A proline in a loop just beyond the end of a helix was the landmark of this site on NEQ150, a DNA-binding protein from Nanoarchaeum equitans. Threonines flanked it and an isoleucine followed, while a nearby helical stretch offered a glutamine, a tyrosine and several more polar side chains.

Target sequence: MDLEEIRKKKLEELKKEEAKRKLLEQLESNVMQYLTSEAKQRLYNIKMAHPEKYELALQILYRVIQQTPTIIDDTTLKKLLAKLFQKREPKIRFIRK

The starting binder, an antibody Fv: VH: QVQLQESGPGLVKPSETLSLTCTVSGFSISDGYWHWVRQAPGKGLEWLGVINGKGRTHYNTPFTSRLTISVDTSKNQFSLKLSSVTAADTAVYYCARMYSTYFDHWGQGTLVTVSS VL: EIVLTQSPDFQSVTPKEKVTITCRASQSVSNNLHWYQQKPDQSPKLLIKHASESVSGIPSRFSGSGSGTDFTLTINSLEAEDAATYYCQQGDSFPLTFGQGTKLEIK

A model of the two together, with the target as the first chain:
């Protein structure tokens, strides 16, 4: 790969990262307007500790605000986060003799 | 920069339908929760209901049979229809935007009088 | 439905004095209690959000306190322009509800 191909690939990567950042900023801006102050603070704590969980939480919260209008307080946020990050066991059927 | 303005007839006959429109500028109605609140002359504020950009609603219990709130995203407007009105529905009607759990922007209000 | 009861219904106050208005909720609303000022023939204006948080463009003489069921709006040094009706509003649950209002007049 020559210098021109390396530069082009780097530019494409930068454009992809910028597009992702802009989408995340738009999602964040939309979601924050539906949260109580305590709920926002909980999300900030998650953002600092677990950025990947923060992105997923924003996506799920955006979906929730698109359903029937609801108030997203800290209690509601905790319930959603618990369900979102709860690992479910697979259902295993055991056939007995 | 978000601005809301109510419009519609100021006089409605009893038993007819009160119809108002709120025009939103400076913000997309597709995002946010959009509310109607009314105030009878000399009385307090009464919440009527809310709509989101997808047209989903929540109405205050006394109004569930008479109230319809709708949204027109192409015009950046949401509307109120209140059927079978009586003199008790005479009020100033406000549209408002909710942020978090409070109303950060209000329309100027429009008086609707229910009279023969 | 959460009932908000304000006290007093009416108060006549001398300029530069301290005014307190209370709002009591029939059940806990956490900090989802907000205060509005409404002058005659005007729409309500947000003064205090989330019980005690300041709002841009609102004079610092307005402050709020409380959580749960008992809330207070304080005007530290009343000015003539503060003559208005004040409402609390809960945002804890639908239906959203308002207090009955407190009318302030200047002596």
């Amino acid at each position: 790969m020559d210098l021109e191909e390396i530069r082009k690939k780097k530019l494409e990567e930068l454009k992809k990262e910028e597009a992702k950042r802009k989408l995340l900023e738009q999602l964040e801006s939309n979601v924050m307007q539906y949260l109580t102050s305590e709920a926002k603070q909980r999300l900030y704590n998650i953002k600092m500790a677990h950025p990947e969980k923060y992105e997923l939480a924003l996506q799920i919260l955006y979906r929730v605000i698109q359903q029937t209008p609801t108030i997203i307080d800290d209690t509601t946020l905790k319930k959603l986060l618990a369900k979102l990050f709860q690992k479910r066991e697979p259902k295993i059927r055991f056939i007995r003799k | 920069q978000v601005q809301l303005q109510e419009s519609g007839p100021g006089l409605v006959k009893p038993s007819e339908t009160l119809s108002l429109t709120c025009t939103v500028s400076g913000f997309s109605i597709s995002d946010g929760y959009w509310h109607w609140v009314r105030q009878a002359p000399g009385k307090g504020l009464e919440w009527l209901g809310v709509i989101n950009g997808k047209g989903r609603t929540h109405y205050n219990t006394p109004f569930t049979s008479r109230l319809t709130i709708s949204v027109d995203t192409s015009k950046n407007q949401f509307s109120l229809k209140l059927s079978s009105v009586t003199a008790a529905d005479t009020a100033v009607y406000y549209c408002a935007r909710m942020y978090s759990t409070y109303f950060d922007h209000w329309g100027q209000g429009t008086l609707v009088t229910v009279s023969s | 439905e959460i009932v908000l009861t304000q006290s007093p219904d009416f108060q006549s106050v001398t300029p530069k004095e301290k005014v307190t208005i209370t709002c009591r909720a029939s059940q806990s609303v956490s900090n989802n209690l907000h205060w509005y000022q409404q002058k005659p023939d005007q729409s309500p204006k947000l003064l205090i959000k989330h019980a005690s948080e300041s709002v841009s463009g609102i004079p610092s003489r307005f402050s709020g306190s409380g959580s749960g069921t008992d809330f207070t709006l304080t005007i530290n040094s009343l000015e003539a322009e503060d003559a208005a009706t004040y409402y609390c509003q809960q945002g804890d649950s639908f239906p959203l509800t308002f207090g009955q209002g407190t009318k302030l007049e200047i002596k």

All structures and binding effects here were inferred by computation, not observed. Numbering is sequential along each chain and follows no antibody scheme. Binder residues are marked heavy or light. At each step, a script made one or more swaps in the best design so far.

## Step 1: heavy Val50Tyr

Heavy Val50, in CDR-H2, rested against target Pro69. With tyrosine there, the modelled interface deteriorated sharply, and the swap was dropped. The binder could no longer be placed reliably, so there were no trustworthy new contacts. The ring was probably too large for the space beside the proline.

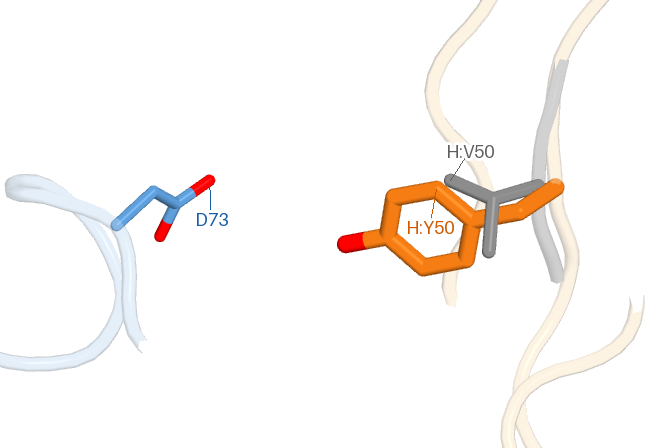
Heavy Val50Tyr is shown near target Asp73 with the old binder laid onto the new pose, the old side chain in gray, the new one in orange and the target in blue. Only one of the repeated predictions is pictured each time, with dashes for its possible hydrogen bonds; the description keeps to bonds found in a majority of the models.

## Step 2: heavy Asp31Asn/Gly32Leu

In CDR-H1, heavy Asp31 grazed target Asn30, Gln33 and Tyr34, and the heavy Gly32 backbone hydrogen-bonded to that tyrosine. The modelled interface improved, and both swaps were carried forward. Heavy Leu32 kept the backbone bond and packed against target Gln33 and Tyr34, while heavy Asn31 only brushed the tyrosine. Leucine plausibly covered surface that glycine had left bare, though the effects of the paired swaps could not be separated.

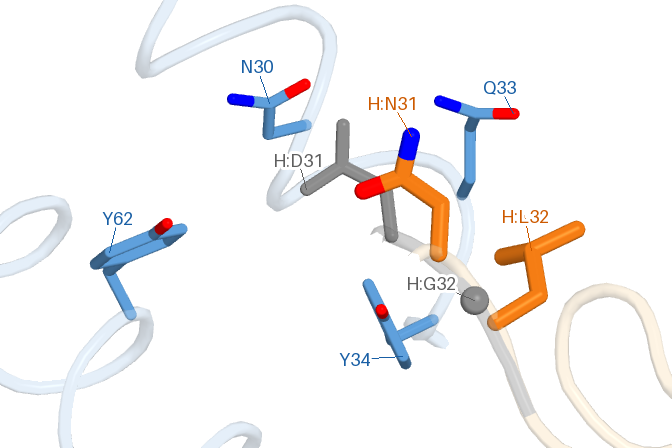
Heavy Asp31Asn/Gly32Leu is shown with target Asn30, Gln33, Tyr34 and Tyr62.

## Step 3: light Asn31Ser/Phe94Ile

Light Asn31, in CDR-L1, hydrogen-bonded to target Ser37 and touched Glu38. Light Phe94, in CDR-L3, lay across target Pro69, Thr70 and Ile71. The pair caused a large deterioration in the modelled interface and was discarded. No dependable binding pose emerged. Losing the broad aromatic face may have loosened the hold on the loop, but the shorter serine could also have been responsible.

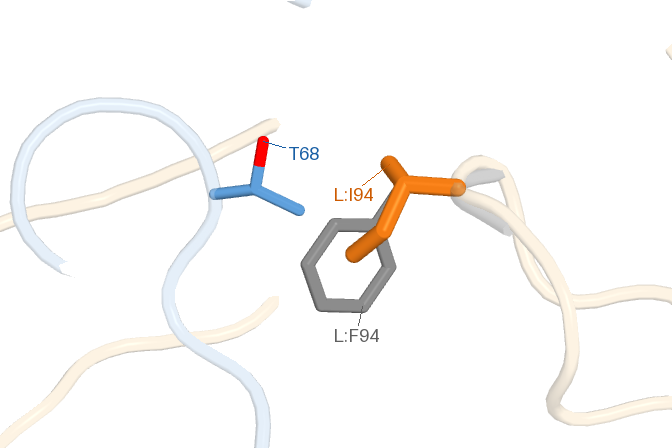
Light Phe94Ile appears near target Thr68, with the old binder laid onto the new pose.

## Step 4: light Asp92Asn

Light Asp92, in CDR-L3, held its negative charge close to that of target Asp73. The modelled interface improved slightly, making this the best design so far. Light Asn92 made only glancing contact with target Ile71 and Asp73. The benefit probably came from easing repulsion, since asparagine is about the same shape as aspartate but neutral.

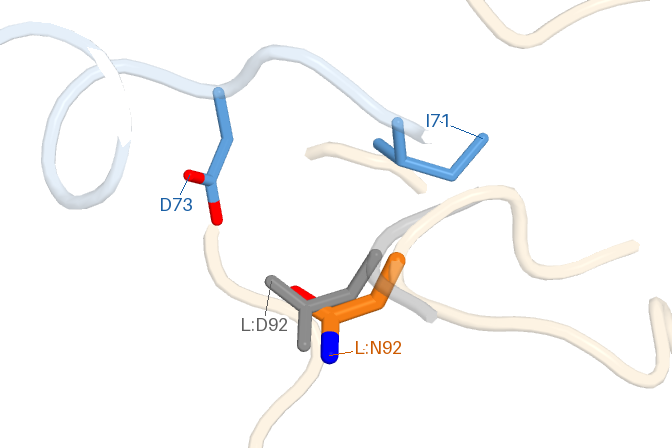
Light Asp92Asn is drawn beside target Ile71 and Asp73.

## Step 5: heavy Tyr99His/light Gly91Leu

Heavy Tyr99, in CDR-H3, leaned on target Gln33, and light Gly91, in CDR-L3, just reached target Ile71. A slight deterioration of the modelled interface followed, so neither swap was kept. The histidine still met target Gln33, and the leucine packed against Ile71. Elsewhere, heavy His58 gained contacts with the target loop, while heavy Tyr33, Asn52 and Lys54 lost contacts at target Ile65 and Gln66. That rearrangement may have offset the added packing.

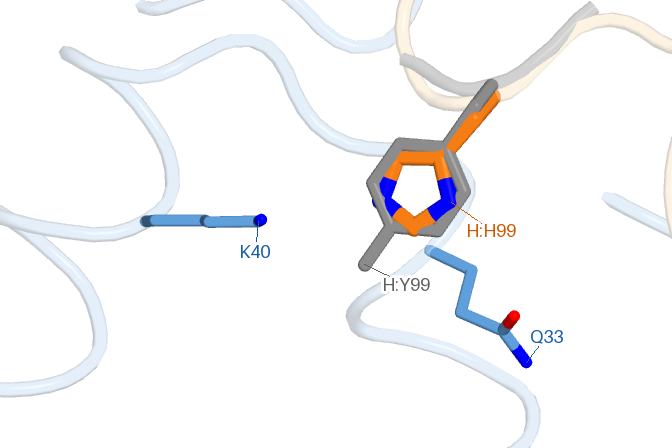
Heavy Tyr99His is shown with target Gln33 and Lys40.

## Step 6: heavy Tyr33Asn/light Ser93Arg

Heavy Tyr33, in CDR-H1, sat against target Tyr34 and Pro69 and hydrogen-bonded to the backbone of Ile65 and Thr70. Light Ser93, in CDR-L3, skimmed target Ile71. The modelled interface deteriorated severely, and both swaps were rejected. Heavy Asn33 retained the contacts with target Pro69 and Thr70 but reached neither Tyr34 nor Ile65, and light Arg93 found no stable partner. Loss of the bridging ring was the likelier cause, although this step did not isolate it.

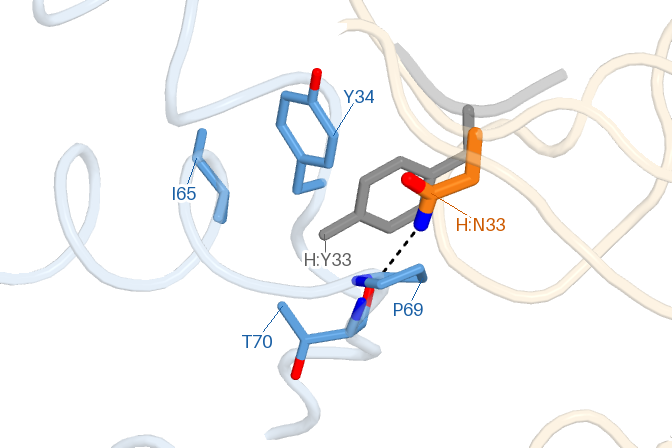
Heavy Tyr33Asn appears among target Tyr34, Ile65, Pro69 and Thr70.

## Step 7: light Ser30His

Light Ser30, in CDR-L1, had faint contact with target Glu38. Histidine left the modelled interface essentially unchanged and was not adopted. Its contact with the glutamate was just as faint, suggesting a rim position where extra bulk had little to meet.

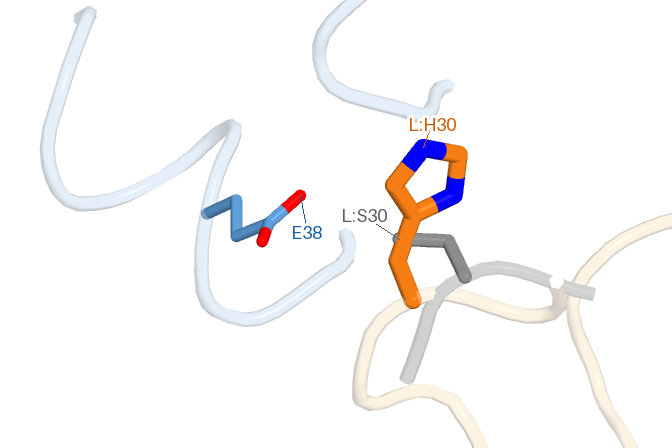
Light Ser30His is drawn with target Glu38.

## Step 8: heavy Arg56Gln

In CDR-H2, heavy Arg56 lay along target Gln67 and Thr68. The modelled interface held level after the swap, so arginine stayed. Glutamine preserved the packing and added a hydrogen bond to the target Thr68 backbone, but heavy Tyr33, heavy Asn52 and light Glu53 lost bonds. Gains and losses may have cancelled, and the positive charge seemed dispensable.

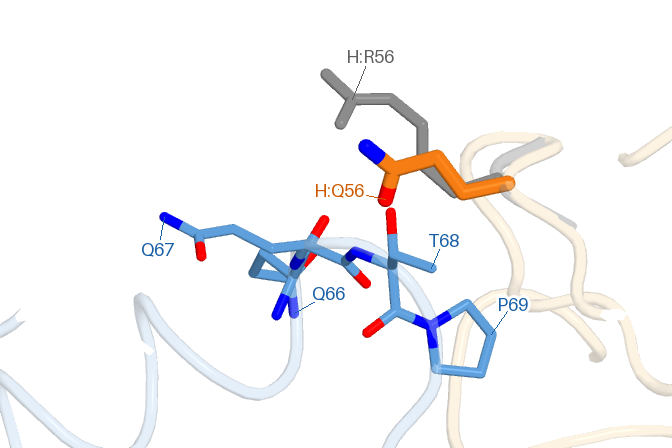
Heavy Arg56Gln is shown along target Gln66, Gln67, Thr68 and Pro69.

## Step 9: heavy Ser100Lys

Heavy Ser100, in CDR-H3, shared a backbone-to-backbone hydrogen bond with target Gln33 and also bonded to the Leu35 backbone. With lysine, the modelled interface deteriorated greatly, and serine was retained. Heavy Lys100 kept the bond to target Gln33 and packed against that residue, but it lost the Leu35 bond and brought its charge near target Lys40. Repulsion and the loss of a short hydrogen-bonding side chain probably both contributed.

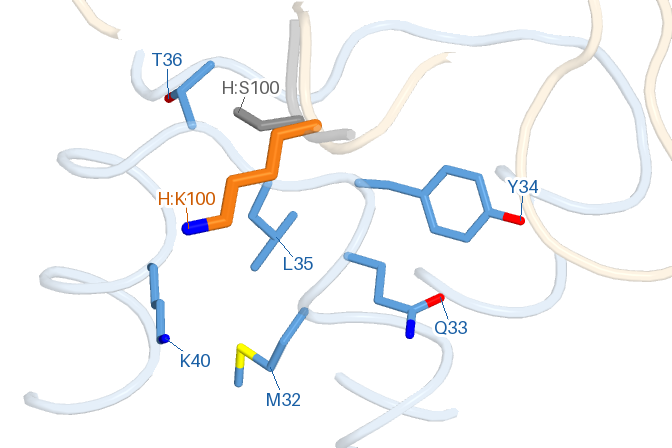
Heavy Ser100Lys appears with target Gln33, Tyr34, Leu35, Thr36 and Lys40.

## Step 10: heavy Leu32Tyr

Heavy Leu32 covered target Gln33 and Tyr34, with its backbone bonded to the latter. The modelled interface deteriorated, and leucine remained. Heavy Tyr32 made backbone hydrogen bonds to both target residues but packed only against Gln33. Leucine apparently fitted the target tyrosine better than a longer, rigid ring did, and the added bond did not compensate.

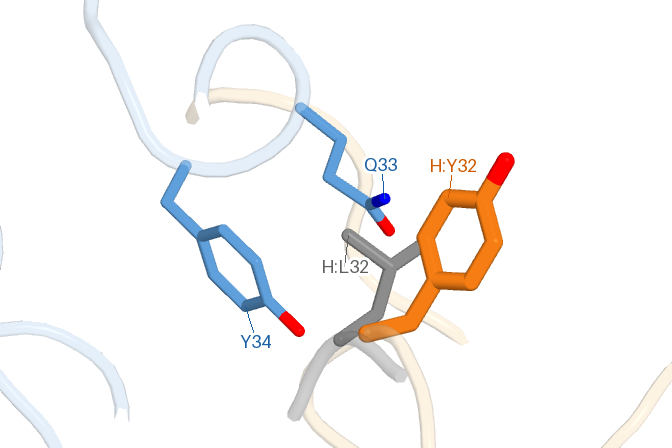
Heavy Leu32Tyr is drawn beside target Gln33 and Tyr34.

## Step 11: heavy Lys54Thr

Heavy Lys54, in CDR-H2, rested on target Gln66. No appreciable change came to the modelled interface, and the swap was set aside. Threonine traded that packing for a hydrogen bond to the same residue's backbone, so either kind of contact seemed to serve about equally well.

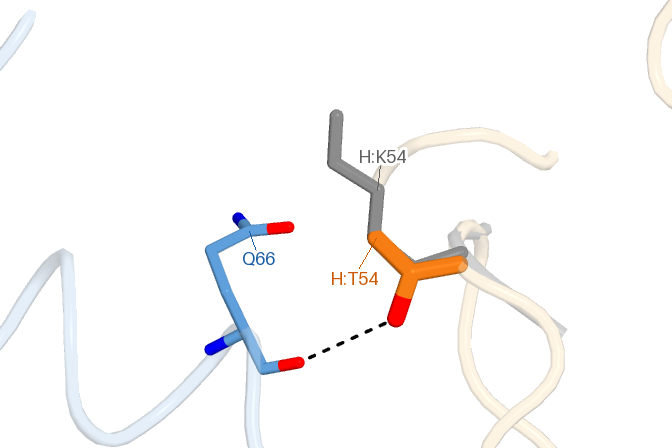
Heavy Lys54Thr is shown with target Gln66.

## Step 12: heavy Arg56Thr

Heavy Arg56 still stretched over target Gln67 and Thr68. Threonine brought a slight improvement in the modelled interface and entered the best design so far. It hydrogen-bonded to the target Gln67 backbone and packed against Thr68 and Pro69. Heavy Tyr33 also engaged the loop more fully, although heavy Asn52 lost its bond to target Gln67. A compact, branched side chain may have sat a little more snugly against the loop.

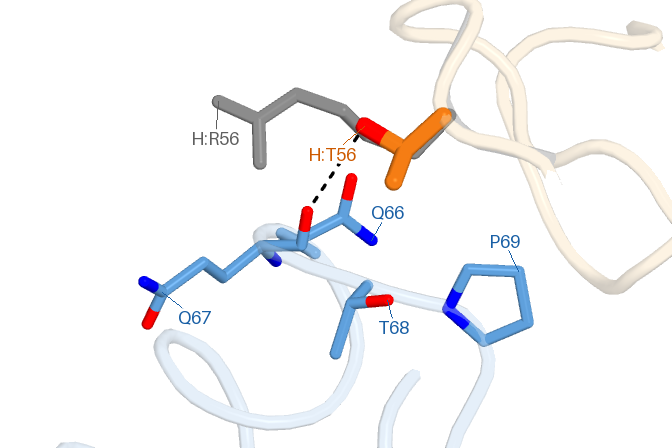
Heavy Arg56Thr appears beside target Gln66, Gln67, Thr68 and Pro69.

## Step 13: heavy Asn52Leu

Heavy Asn52, in CDR-H2, hydrogen-bonded to the target Gln66 backbone and touched Pro69. Under leucine the modelled interface deteriorated, so the swap was dropped. Heavy Leu52 packed against target Thr68 and Pro69 without the bond, and heavy Lys54 lost contact with target Gln66. Exposed backbone at the helix end probably favored an amide partner over a hydrocarbon of similar size.

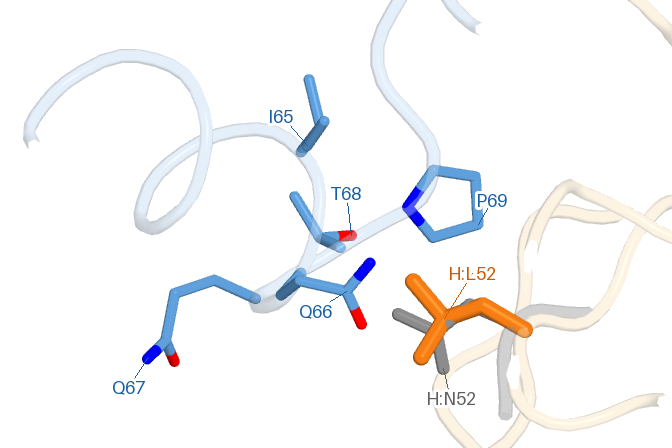
Heavy Asn52Leu is drawn with the target stretch from Ile65 to Pro69.

## Step 14: heavy Thr56Lys

Heavy Thr56 bonded to the target Gln67 backbone and sat against Thr68 and Pro69. The modelled interface was about the same with lysine, and threonine stayed. Heavy Lys56 lay along target Gln67 and Thr68, much as arginine had. Giving up the bond and the proline contact cost nothing evident, so those contacts did not fully explain threonine's earlier edge. The position appeared tolerant of varied polar side chains.

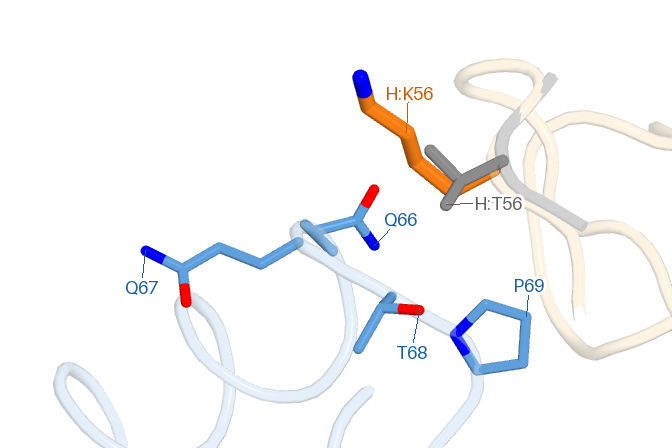
Heavy Thr56Lys is shown with target Gln66, Gln67, Thr68 and Pro69.

## Step 15: heavy Tyr33Leu

By now heavy Tyr33 packed against target Tyr34, Ile65, Pro69 and Thr70 and hydrogen-bonded to the backbone of Ile65, Thr68 and Thr70. The modelled interface deteriorated steeply, and the swap was rejected. Leucine touched only target Tyr34 and Pro69 and made none of those bonds, while heavy Leu32, Asn52 and Lys54 also lost packing. Together with the asparagine result, this suggested that the position needed tyrosine's combination of reach, aromatic surface and hydrogen bonding.

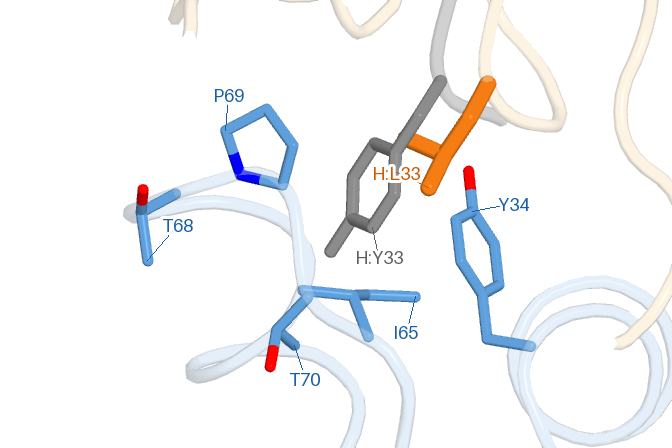
Heavy Tyr33Leu appears among target Tyr34, Ile65, Thr68, Pro69 and Thr70.

## Step 16: heavy Phe27Tyr/light Ser30Asn

Heavy Phe27, in CDR-H1, scarcely reached target Gln33, and light Ser30 grazed target Glu38. The modelled interface neither improved nor deteriorated noticeably, and the pair was not kept. Heavy Tyr27 gained a hydrogen bond to target Gln33, while light Asn30 brushed target Asp73 and Thr75. A bond at the rim, where water competes, was probably worth little.

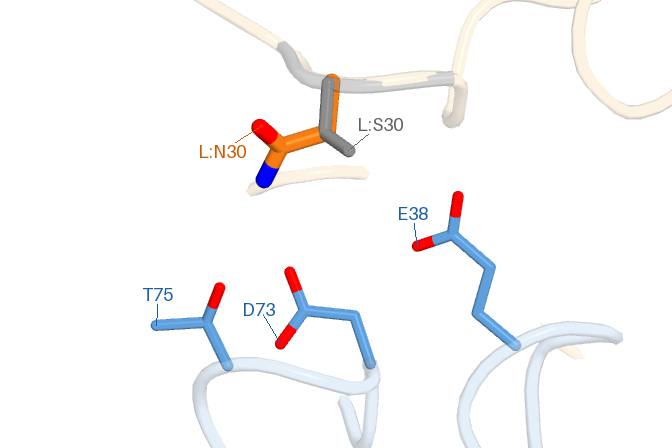
Light Ser30Asn is drawn with target Glu38, Asp73 and Thr75.

## The resulting design

The best design overall came from step 12 and carried heavy Asp31Asn/Gly32Leu/Arg56Thr with light Asp92Asn. Its modelled interface was greatly improved over the start and was predicted with moderate confidence.

Final sequence: VH: QVQLQESGPGLVKPSETLSLTCTVSGFSISNLYWHWVRQAPGKGLEWLGVINGKGTTHYNTPFTSRLTISVDTSKNQFSLKLSSVTAADTAVYYCARMYSTYFDHWGQGTLVTVSS VL: EIVLTQSPDFQSVTPKEKVTITCRASQSVSNNLHWYQQKPDQSPKLLIKHASESVSGIPSRFSGSGSGTDFTLTINSLEAEDAATYYCQQGNSFPLTFGQGTKLEIK

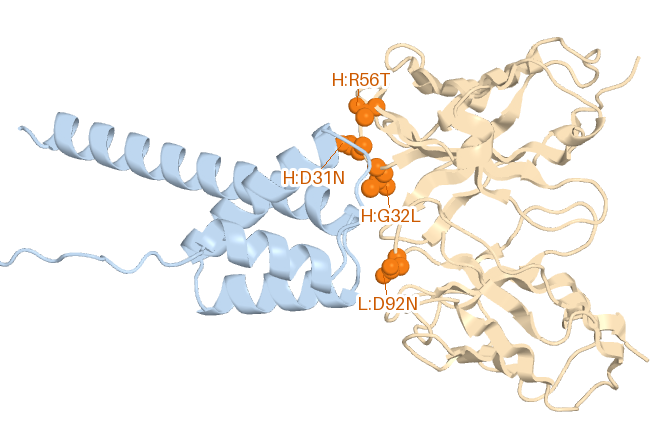
The whole final complex is shown with the target in pale blue, the binder in pale orange and the side chains that differ from the start as orange spheres.

## What the target wanted

The predictions favored a close fit around target Pro69, centered on a tyrosine at heavy 33 that linked the loop to target Tyr34. Beside it, they preferred a small hydrophobic valine at heavy 50 and an asparagine at heavy 52 to bond with the target backbone. Light Phe94 also covered the loop, though it was changed only as part of a pair.

At target Gln33 to Leu35, the predictions favored leucine at heavy 32 for packing and a small, hydrogen-bonding serine at heavy 100. A neutral amide at light 92 and threonine at heavy 56 offered slight predicted gains. Heavy 54, heavy 56 and light 30 tolerated the polar alternatives tried.

The models argued against bulky rings at heavy 32 and 50, shorter side chains at heavy 33 and a nonpolar one at heavy 52. They also disfavored positive charge near target Lys40 and, more mildly, negative charge near target Asp73.